Client: The target is Rap1a immunity protein domain-containing protein, with this sequence: MKKLLAALLFAASAASAQVTGNTLLDNIESNEYMLKSHALGYITGIFQFTRGTAHCSPDGVTFGQARDVVHNYLKIEPKYRHLDGYVIVVVVFGATWPCKGQI

The starting minibinder is: LSPASKFILFLIIIRIMRELAPLFEKLEDELADDDDDDDDDDDEKKKRITIRMADTALDMTIEEMEKLKALEAALAQ

Here is the predicted structure of the unmutated complex.
Amino acid sequence: MKKLLAALLFAASAASAQVTGNTLLDNIESNEYMLKSHALGYITGIFQFTRGTAHCSPDGVTFGQARDVVHNYLKIEPKYRHLDGYVIVVVVFGATWPCKGQI
Amino acid sequence: LSPASKFILFLIIIRIMRELAPLFEKLEDELADDDDDDDDDDDEKKKRITIRMADTALDMTIEEMEKLKALEAALAQ
Repeated sequence: MKKLLAALLFAASAASAQVTGNTLLDNIESNEYMLKSHALGYITGIFQFTRGTAHCSPDGVTFGQARDVVHNYLKIEPKYRHLDGYVIVVVVFGATWPCKGQI
Repeated sequence: LSPASKFILFLIIIRIMRELAPLFEKLEDELADDDDDDDDDDDEKKKRITIRMADTALDMTIEEMEKLKALEAALAQ
């Protein structure tokens, strides 16, 4: 009984560590470099992974610019902040740097 | 969502963005008719269109996420 309850509590704790738009916005704006670095790593990982598939940013776009594009959208559009961060980030990149050509 | 469902959702997002891009290119063309003599207006209108595309894509993604959640719930039974 108690070991089963502990396993359930552990699983719930892992789920609550999910990165949302709220988490991402808070980390971007944090005064703690660890949290800012976490947000930057999260955004740049997605930026690099999805380049050429979900977005077609030119070679000159920096990681700081990618973060700033995401930050601006999160600030001006609170409606979606509850969504998973990766969903918001991918969509924002695709809207900012669409892959031109045939669908 | 499970890892498999997250991957499927990612593919759905790519499809959504590729379907929306030509529609929002048409919108950009229509807005260009009103602002051909102001350089700053072009950048601001492009930002507005980018935001509208992102909002539209997120609404469509939410609908697909709900379908994936329902499928996962059905399979868990």

Consultant: All structures and binding effects here are computed predictions, not measurements.

Client: Tell me whether P22W/I51L affects binding. Binder P22 has no stable contact, while I51 rests against target Y73 and I76.

Consultant: It doesn't appear to in the prediction, so the starting design remains the incumbent. W22 finds no lasting partner, and L51 keeps both contacts, probably because leucine offers similar hydrophobic bulk.

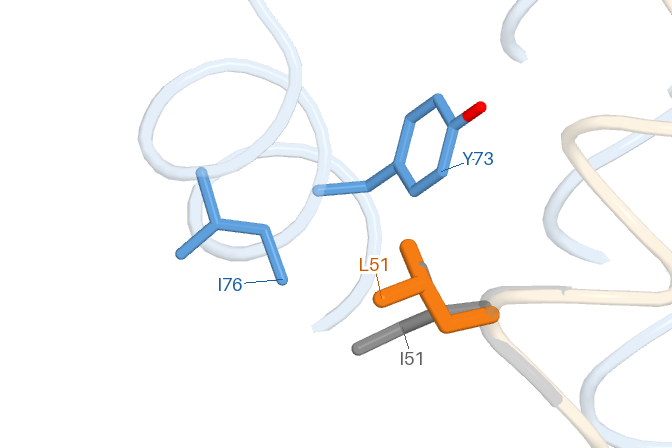
I51L beside target Y73 and I76, with the old side chain gray, the new orange and target residues blue. These views use one predicted model apiece and draw its polar contacts as dashes; the text goes by what most predictions agree on, which may be fewer bonds.

Client: Would L9M/R18H/D59R bind any differently? L9 grazes target Y86 and V87, and R18 hydrogen-bonds to the target's T53 backbone and touches I103. D59 salt-bridges target K79 and both contacts and hydrogen-bonds to Y80.

Consultant: Yes, far more weakly, by prediction. M9 brushes target Y86, H18 shifts to Q102, and R59 only skims Y80. Replacing a salt bridge with like charges is a plausible cause, though three mutations share the result.

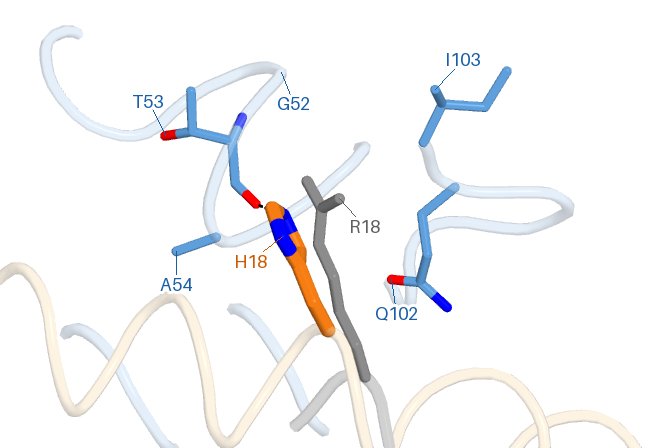
R18H near target T53, Q102 and I103.

Client: With E19R/M53L, does the binder hold on more firmly? E19 has no regular partner, and M53 leans on target A95.

Consultant: No, about as firmly in the model, so neither mutation stays. R19 is still unengaged, and L53 preserves the A95 contact, suggesting either hydrophobic side chain serves.

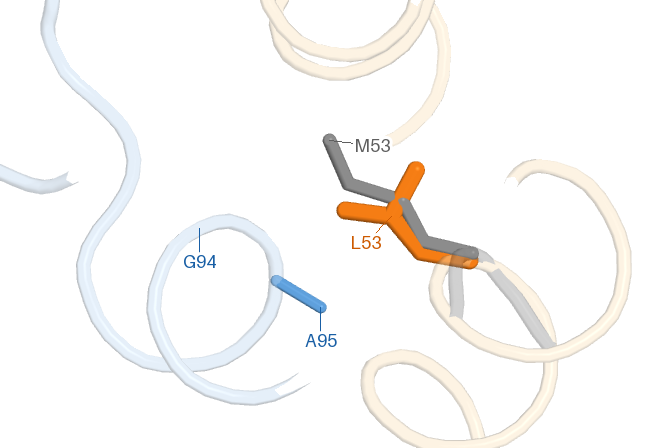
M53L beside target G94 and A95.

Client: Does E19N/L58F/D59S affect binding? E19 is free, L58 nestles among target Y73, Y80, V87 and V91, and D59 holds target K79 and Y80.

Consultant: It seems to: predicted binding weakens greatly, with no reliable bound arrangement. Phenylalanine may crowd the hydrophobic pocket, and serine lacks the charge for a salt bridge.

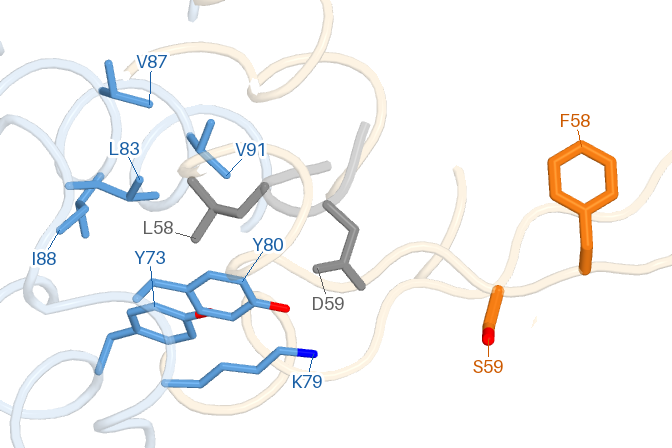
L58F/D59S laid onto the incumbent's pose near target Y73, K79, Y80 and V91.

Client: Would K6A/F10A/D59I change anything? K6 brushes target Y86, F10 contacts target T50 and V90, and D59 pairs with target K79 and Y80.

Consultant: Yes, computed binding is much weaker, and the binder's placement is uncertain. Alanine removes hydrophobic surface at position 10, and isoleucine cannot make aspartate's polar bonds. Either could matter.

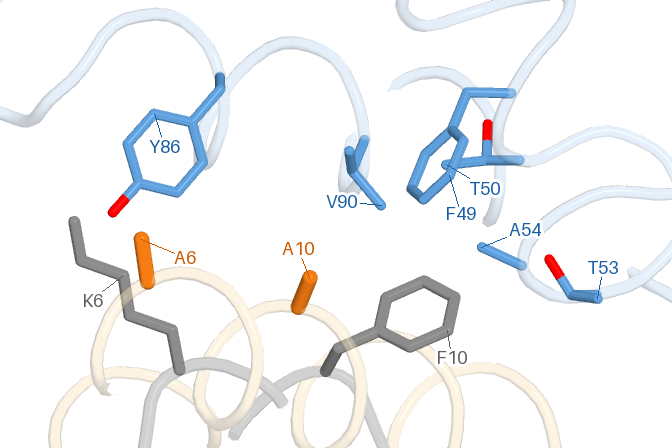
F10A/K6A near target T50, Y86 and V90.

Client: Does E19S/L20Q give a firmer hold? Neither original residue consistently touches the target.

Consultant: No, the predicted hold is looser. The replacements make no steady contacts either, so the interface doesn't explain it. Losing leucine might disturb the binder's own packing.

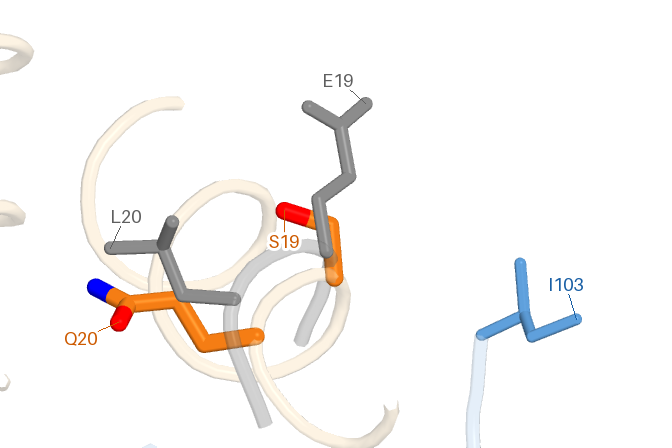
E19S/L20Q with target I103.

Client: Tell me whether R18M/I51V/D55E matters. R18 engages target T53 and I103, and I51 touches target Y73 and I76. D55 hydrogen-bonds to target Y73, has a backbone hydrogen bond with Y80, and sits against Y80 and the like-charged E77.

Consultant: It seems to: modelled binding drops sharply. M18 only grazes target T53, V51 only grazes Y73, and E55 loses the hydrogen bonds while staying near E77. Binder D59 also loses its salt bridge. The damage probably reflects several lost anchors.

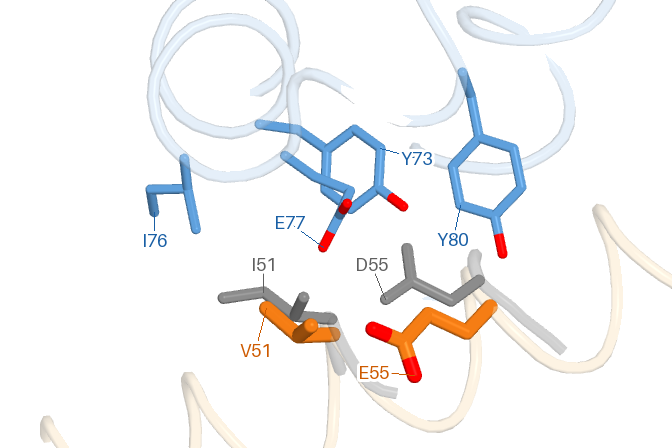
D55E/I51V near target Y73, I76, E77 and Y80.

Client: Would K6W/I62M bind differently? K6 skims target Y86, and I62 lies against target Y80 and L83.

Consultant: Yes, much more weakly in the prediction. Both replacements keep those partners, and binder L9, I13 and F24 even gain contacts, so the contacts leave the loss unexplained.

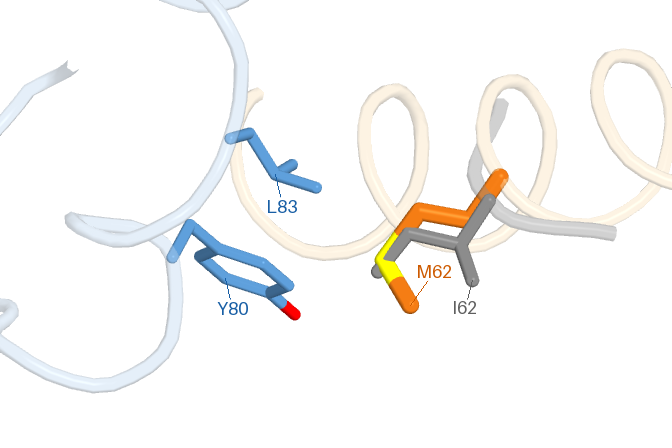
I62M beside target Y80 and L83.

Client: With F10L/R48E/D55N, is the grip firmer? F10 touches target T50 and V90, R48 has no stable partner, and D55 sits among target Y73, E77 and Y80.

Consultant: Yes, it is predicted to be firmer, and this mutant becomes the incumbent. L10 keeps target V90, and E48 stays unengaged. N55 retains aspartate's hydrogen bonds and adds one to target E77. A neutral amide plausibly turns repulsion into attraction, though its contribution isn't isolated.

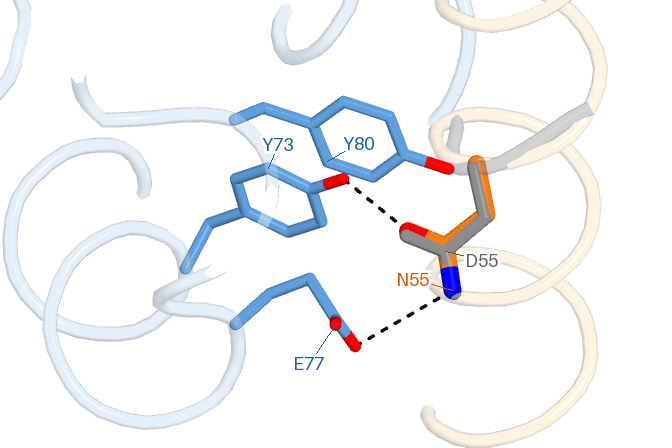
D55N among target Y73, E77 and Y80.

Client: Does K6W/L58M/D59Y affect the new incumbent's binding? K6 now rests on target Y86, L58 contacts target Y73, Y80, V87 and V91, and D59 holds target K79 and Y80.

Consultant: It seems to: computed binding falls steeply. W6 keeps target Y86, M58 trades Y73 for I88, and Y59 merely brushes Y80. The lost salt bridge is again a suspect, but so is K6W, which also appears in an earlier poor mutant.

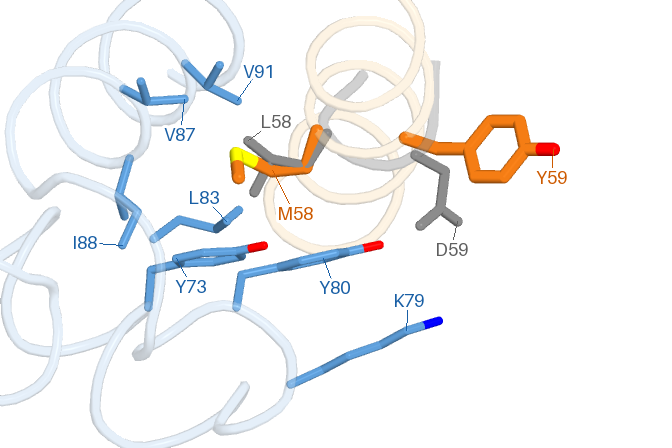
L58M/D59Y near target Y73, K79, Y80 and I88.

Client: Would K6L/A21V bind differently? K6 contacts target Y86, and A21 lightly touches target P98 and C99.

Consultant: Yes, more weakly in the model. L6 makes a backbone hydrogen bond with target Y86, and V21 presses on P98. However, binder R18 loses its hydrogen bond to target T53, and N55 its bond to E77, perhaps because the binder shifts.

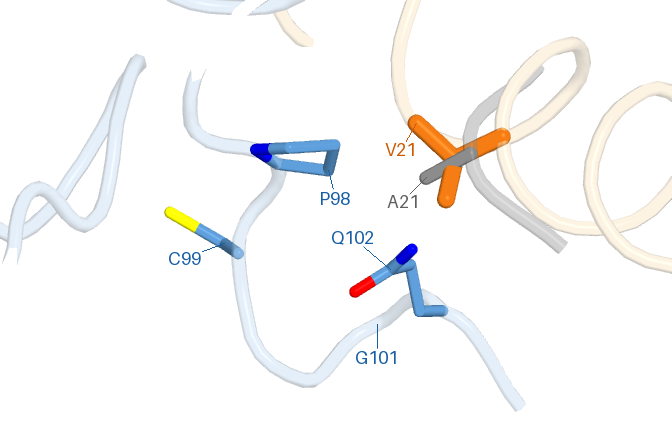
A21V near target P98 and C99.

Client: Does R18H/D38G/K69R tighten the hold? R18 hydrogen-bonds to the backbone of target G52 and T53 and touches I103. Loop residue D38 and helical K69 have no regular partners.

Consultant: No, the predicted hold is about the same, and the incumbent stays. G38 and R69 remain unengaged, while H18 keeps the bond to target T53, which may suffice here. That points away from R18H as the main problem in L9M/R18H/D59R.

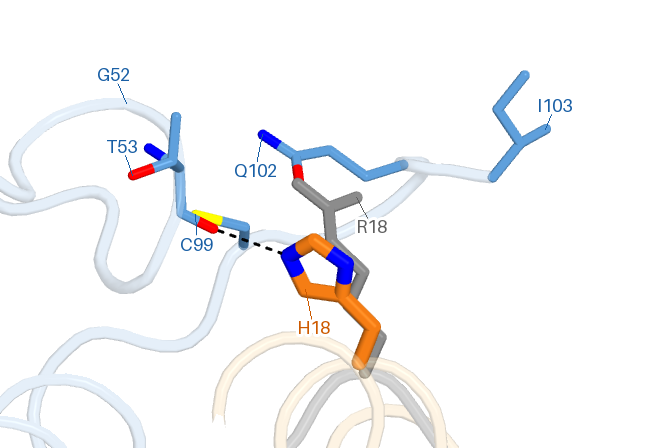
R18H near target G52, T53 and I103.

Client: Tell me whether T50A/A57G affects binding. Binder T50 lies against target A95 and T96, and A57 against target V91.

Consultant: It seems to: predicted binding improves, making this the incumbent. Both smaller residues only skim their old partners, while binder M53 gains target P98. Less bulk may let the second helix settle more comfortably, though neither mutation is tested alone.

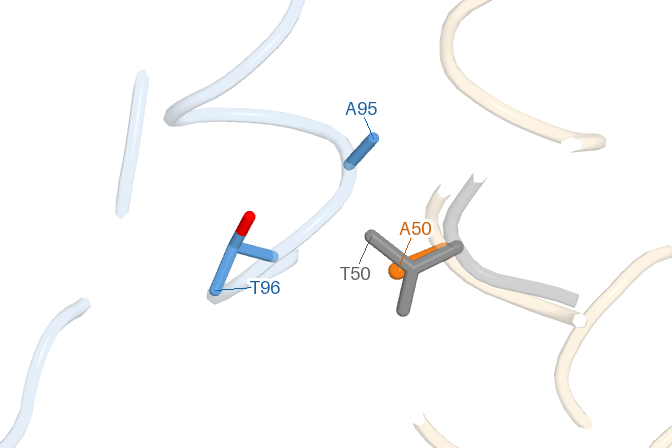
T50A beside target A95 and T96.

Client: Would R18Y/E19S/N55V bind differently? R18 engages target G52, T53, C99 and I103, E19 grazes target Q102, and N55 hydrogen-bonds to target Y73, E77 and Y80.

Consultant: Yes, far more weakly by prediction, with no dependable placement. Valine cannot supply asparagine's side-chain hydrogen bonds, and tyrosine may fit poorly against the target backbone.

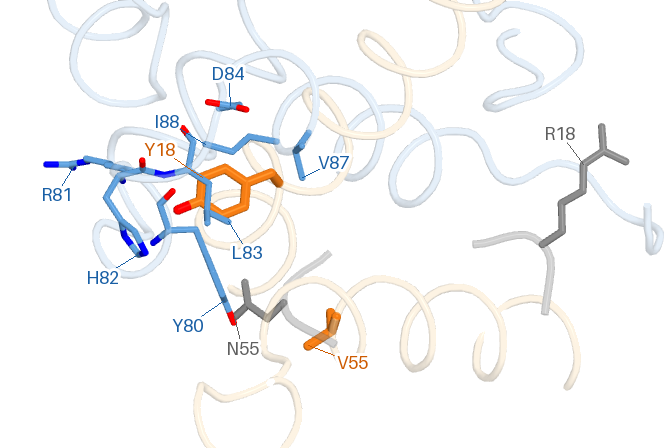
R18Y/N55V laid onto the incumbent's pose, with target Y80, L83 and V87.

Client: With I51T/M60R, is the grip firmer? I51 touches target Y73 and I76, while M60 has no steady contact.

Consultant: No, the modelled grip is looser. R60 stays unengaged, and T51 keeps target Y73 but loses I76. Smaller, more polar threonine probably covers that hydrophobic patch less well.

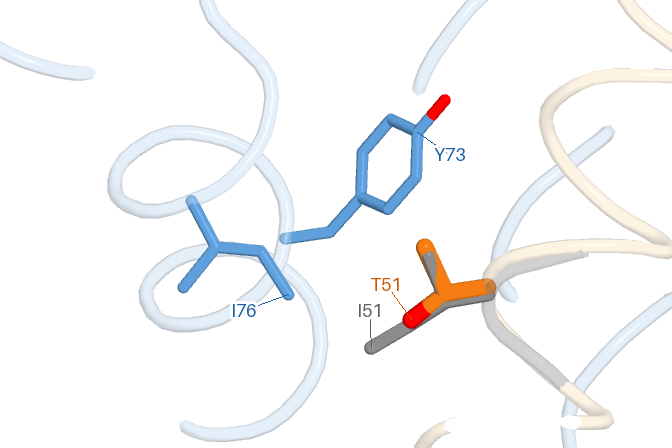
I51T beside target Y73 and I76.

Client: Does L27E/I51T affect binding? L27 has no lasting target partner, and I51 covers target Y73 and I76.

Consultant: It seems to: computed binding weakens greatly, and no trustworthy complex emerges. Beyond threonine's likely cost, a charge at position 27 might unsettle packing between the binder's helices.

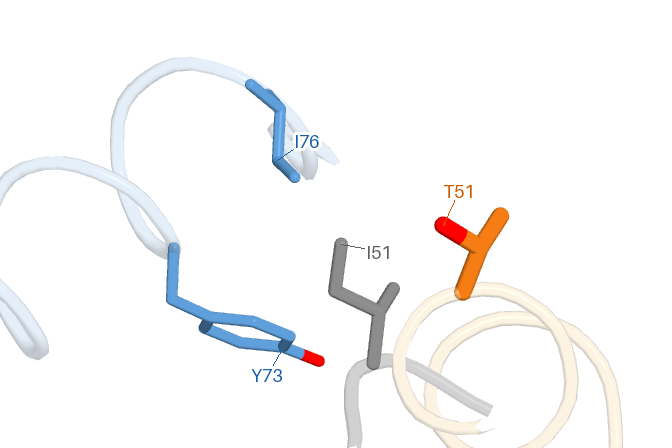
I51T laid onto the incumbent's pose beside target Y73 and I76.

Client: Would R18H/I51T bind differently? R18 reaches target G52, T53, C99 and I103, and I51 meets target Y73 and I76.

Consultant: Yes, much more weakly in the prediction, with the binding position unresolved. Every mutant containing I51T fares worse, making it the likelier cause. Histidine, tolerated earlier, may cost more once another contact weakens.

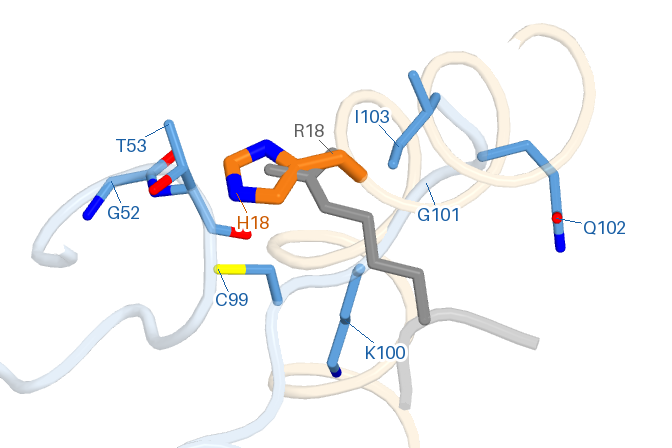
R18H laid onto the incumbent's pose near target G52, T53, C99 and I103.

Client: Does K6Q/M65Q hold on more firmly? K6 leans on target Y86, and M65 just reaches target L83.

Consultant: No, far less firmly in the model, which gives no convincing arrangement. Such modest contacts hardly explain so large a drop, although every mutant altering K6 does worse.

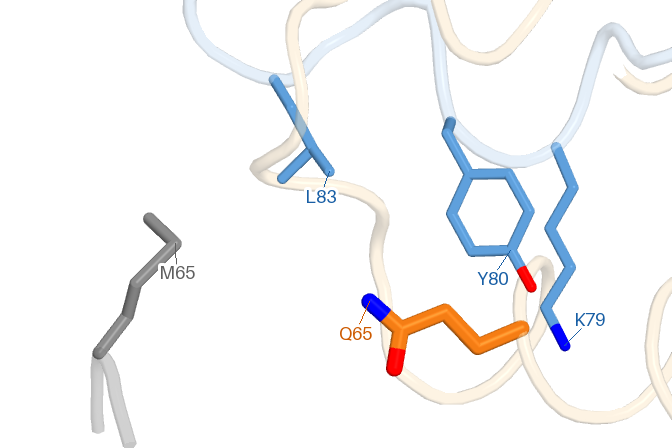
M65Q laid onto the incumbent's pose near target K79, Y80 and L83.

Client: Which design comes out best overall?

Consultant: The one carrying F10L/R48E/D55N and T50A/A57G, with a confidently modelled interface and far better predicted binding than the start: LSPASKFILLLIIIRIMRELAPLFEKLEDELADDDDDDDDDDDEKKKEIAIRMANTGLDMTIEEMEKLKALEAALAQ

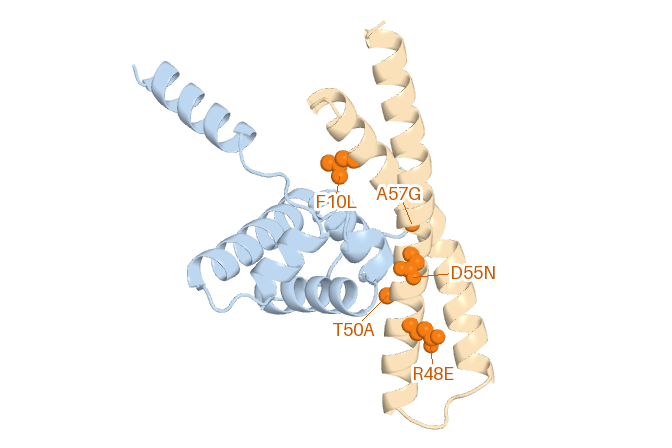
The final complex, with the target pale blue, the binder pale orange and side chains differing from the start as orange spheres.

Client: What does this target want from a binder?

Consultant: The predictions favor two helices presenting hydrophobic side chains, bordered by matched polar groups. On the first, binder L10, I13 and M17 cover target V87, V90, V91 and A95, while I14 meets T53 and A54. On the second, binder L58 sits among target Y73, Y80, V87 and V91, and I62 meets Y80 and L83. Isoleucine or leucine suits position 51, methionine or leucine suits 53, and small residues at 50 and 57 are favored as a pair.

For polar contacts, they favor neutral asparagine at 55 beside target E77, aspartate at 59 facing target K79 and Y80, and a hydrogen-bond donor at 18, with arginine the safer choice. Binder E25 pairs with target K100, and K6 rests on target Y86.

They disfavor replacing K6, D59 or L58, putting threonine or valine at 51, and swapping L20 or L27 for polar residues. Each warning comes from combined mutations, so the blame on any single position remains an inference.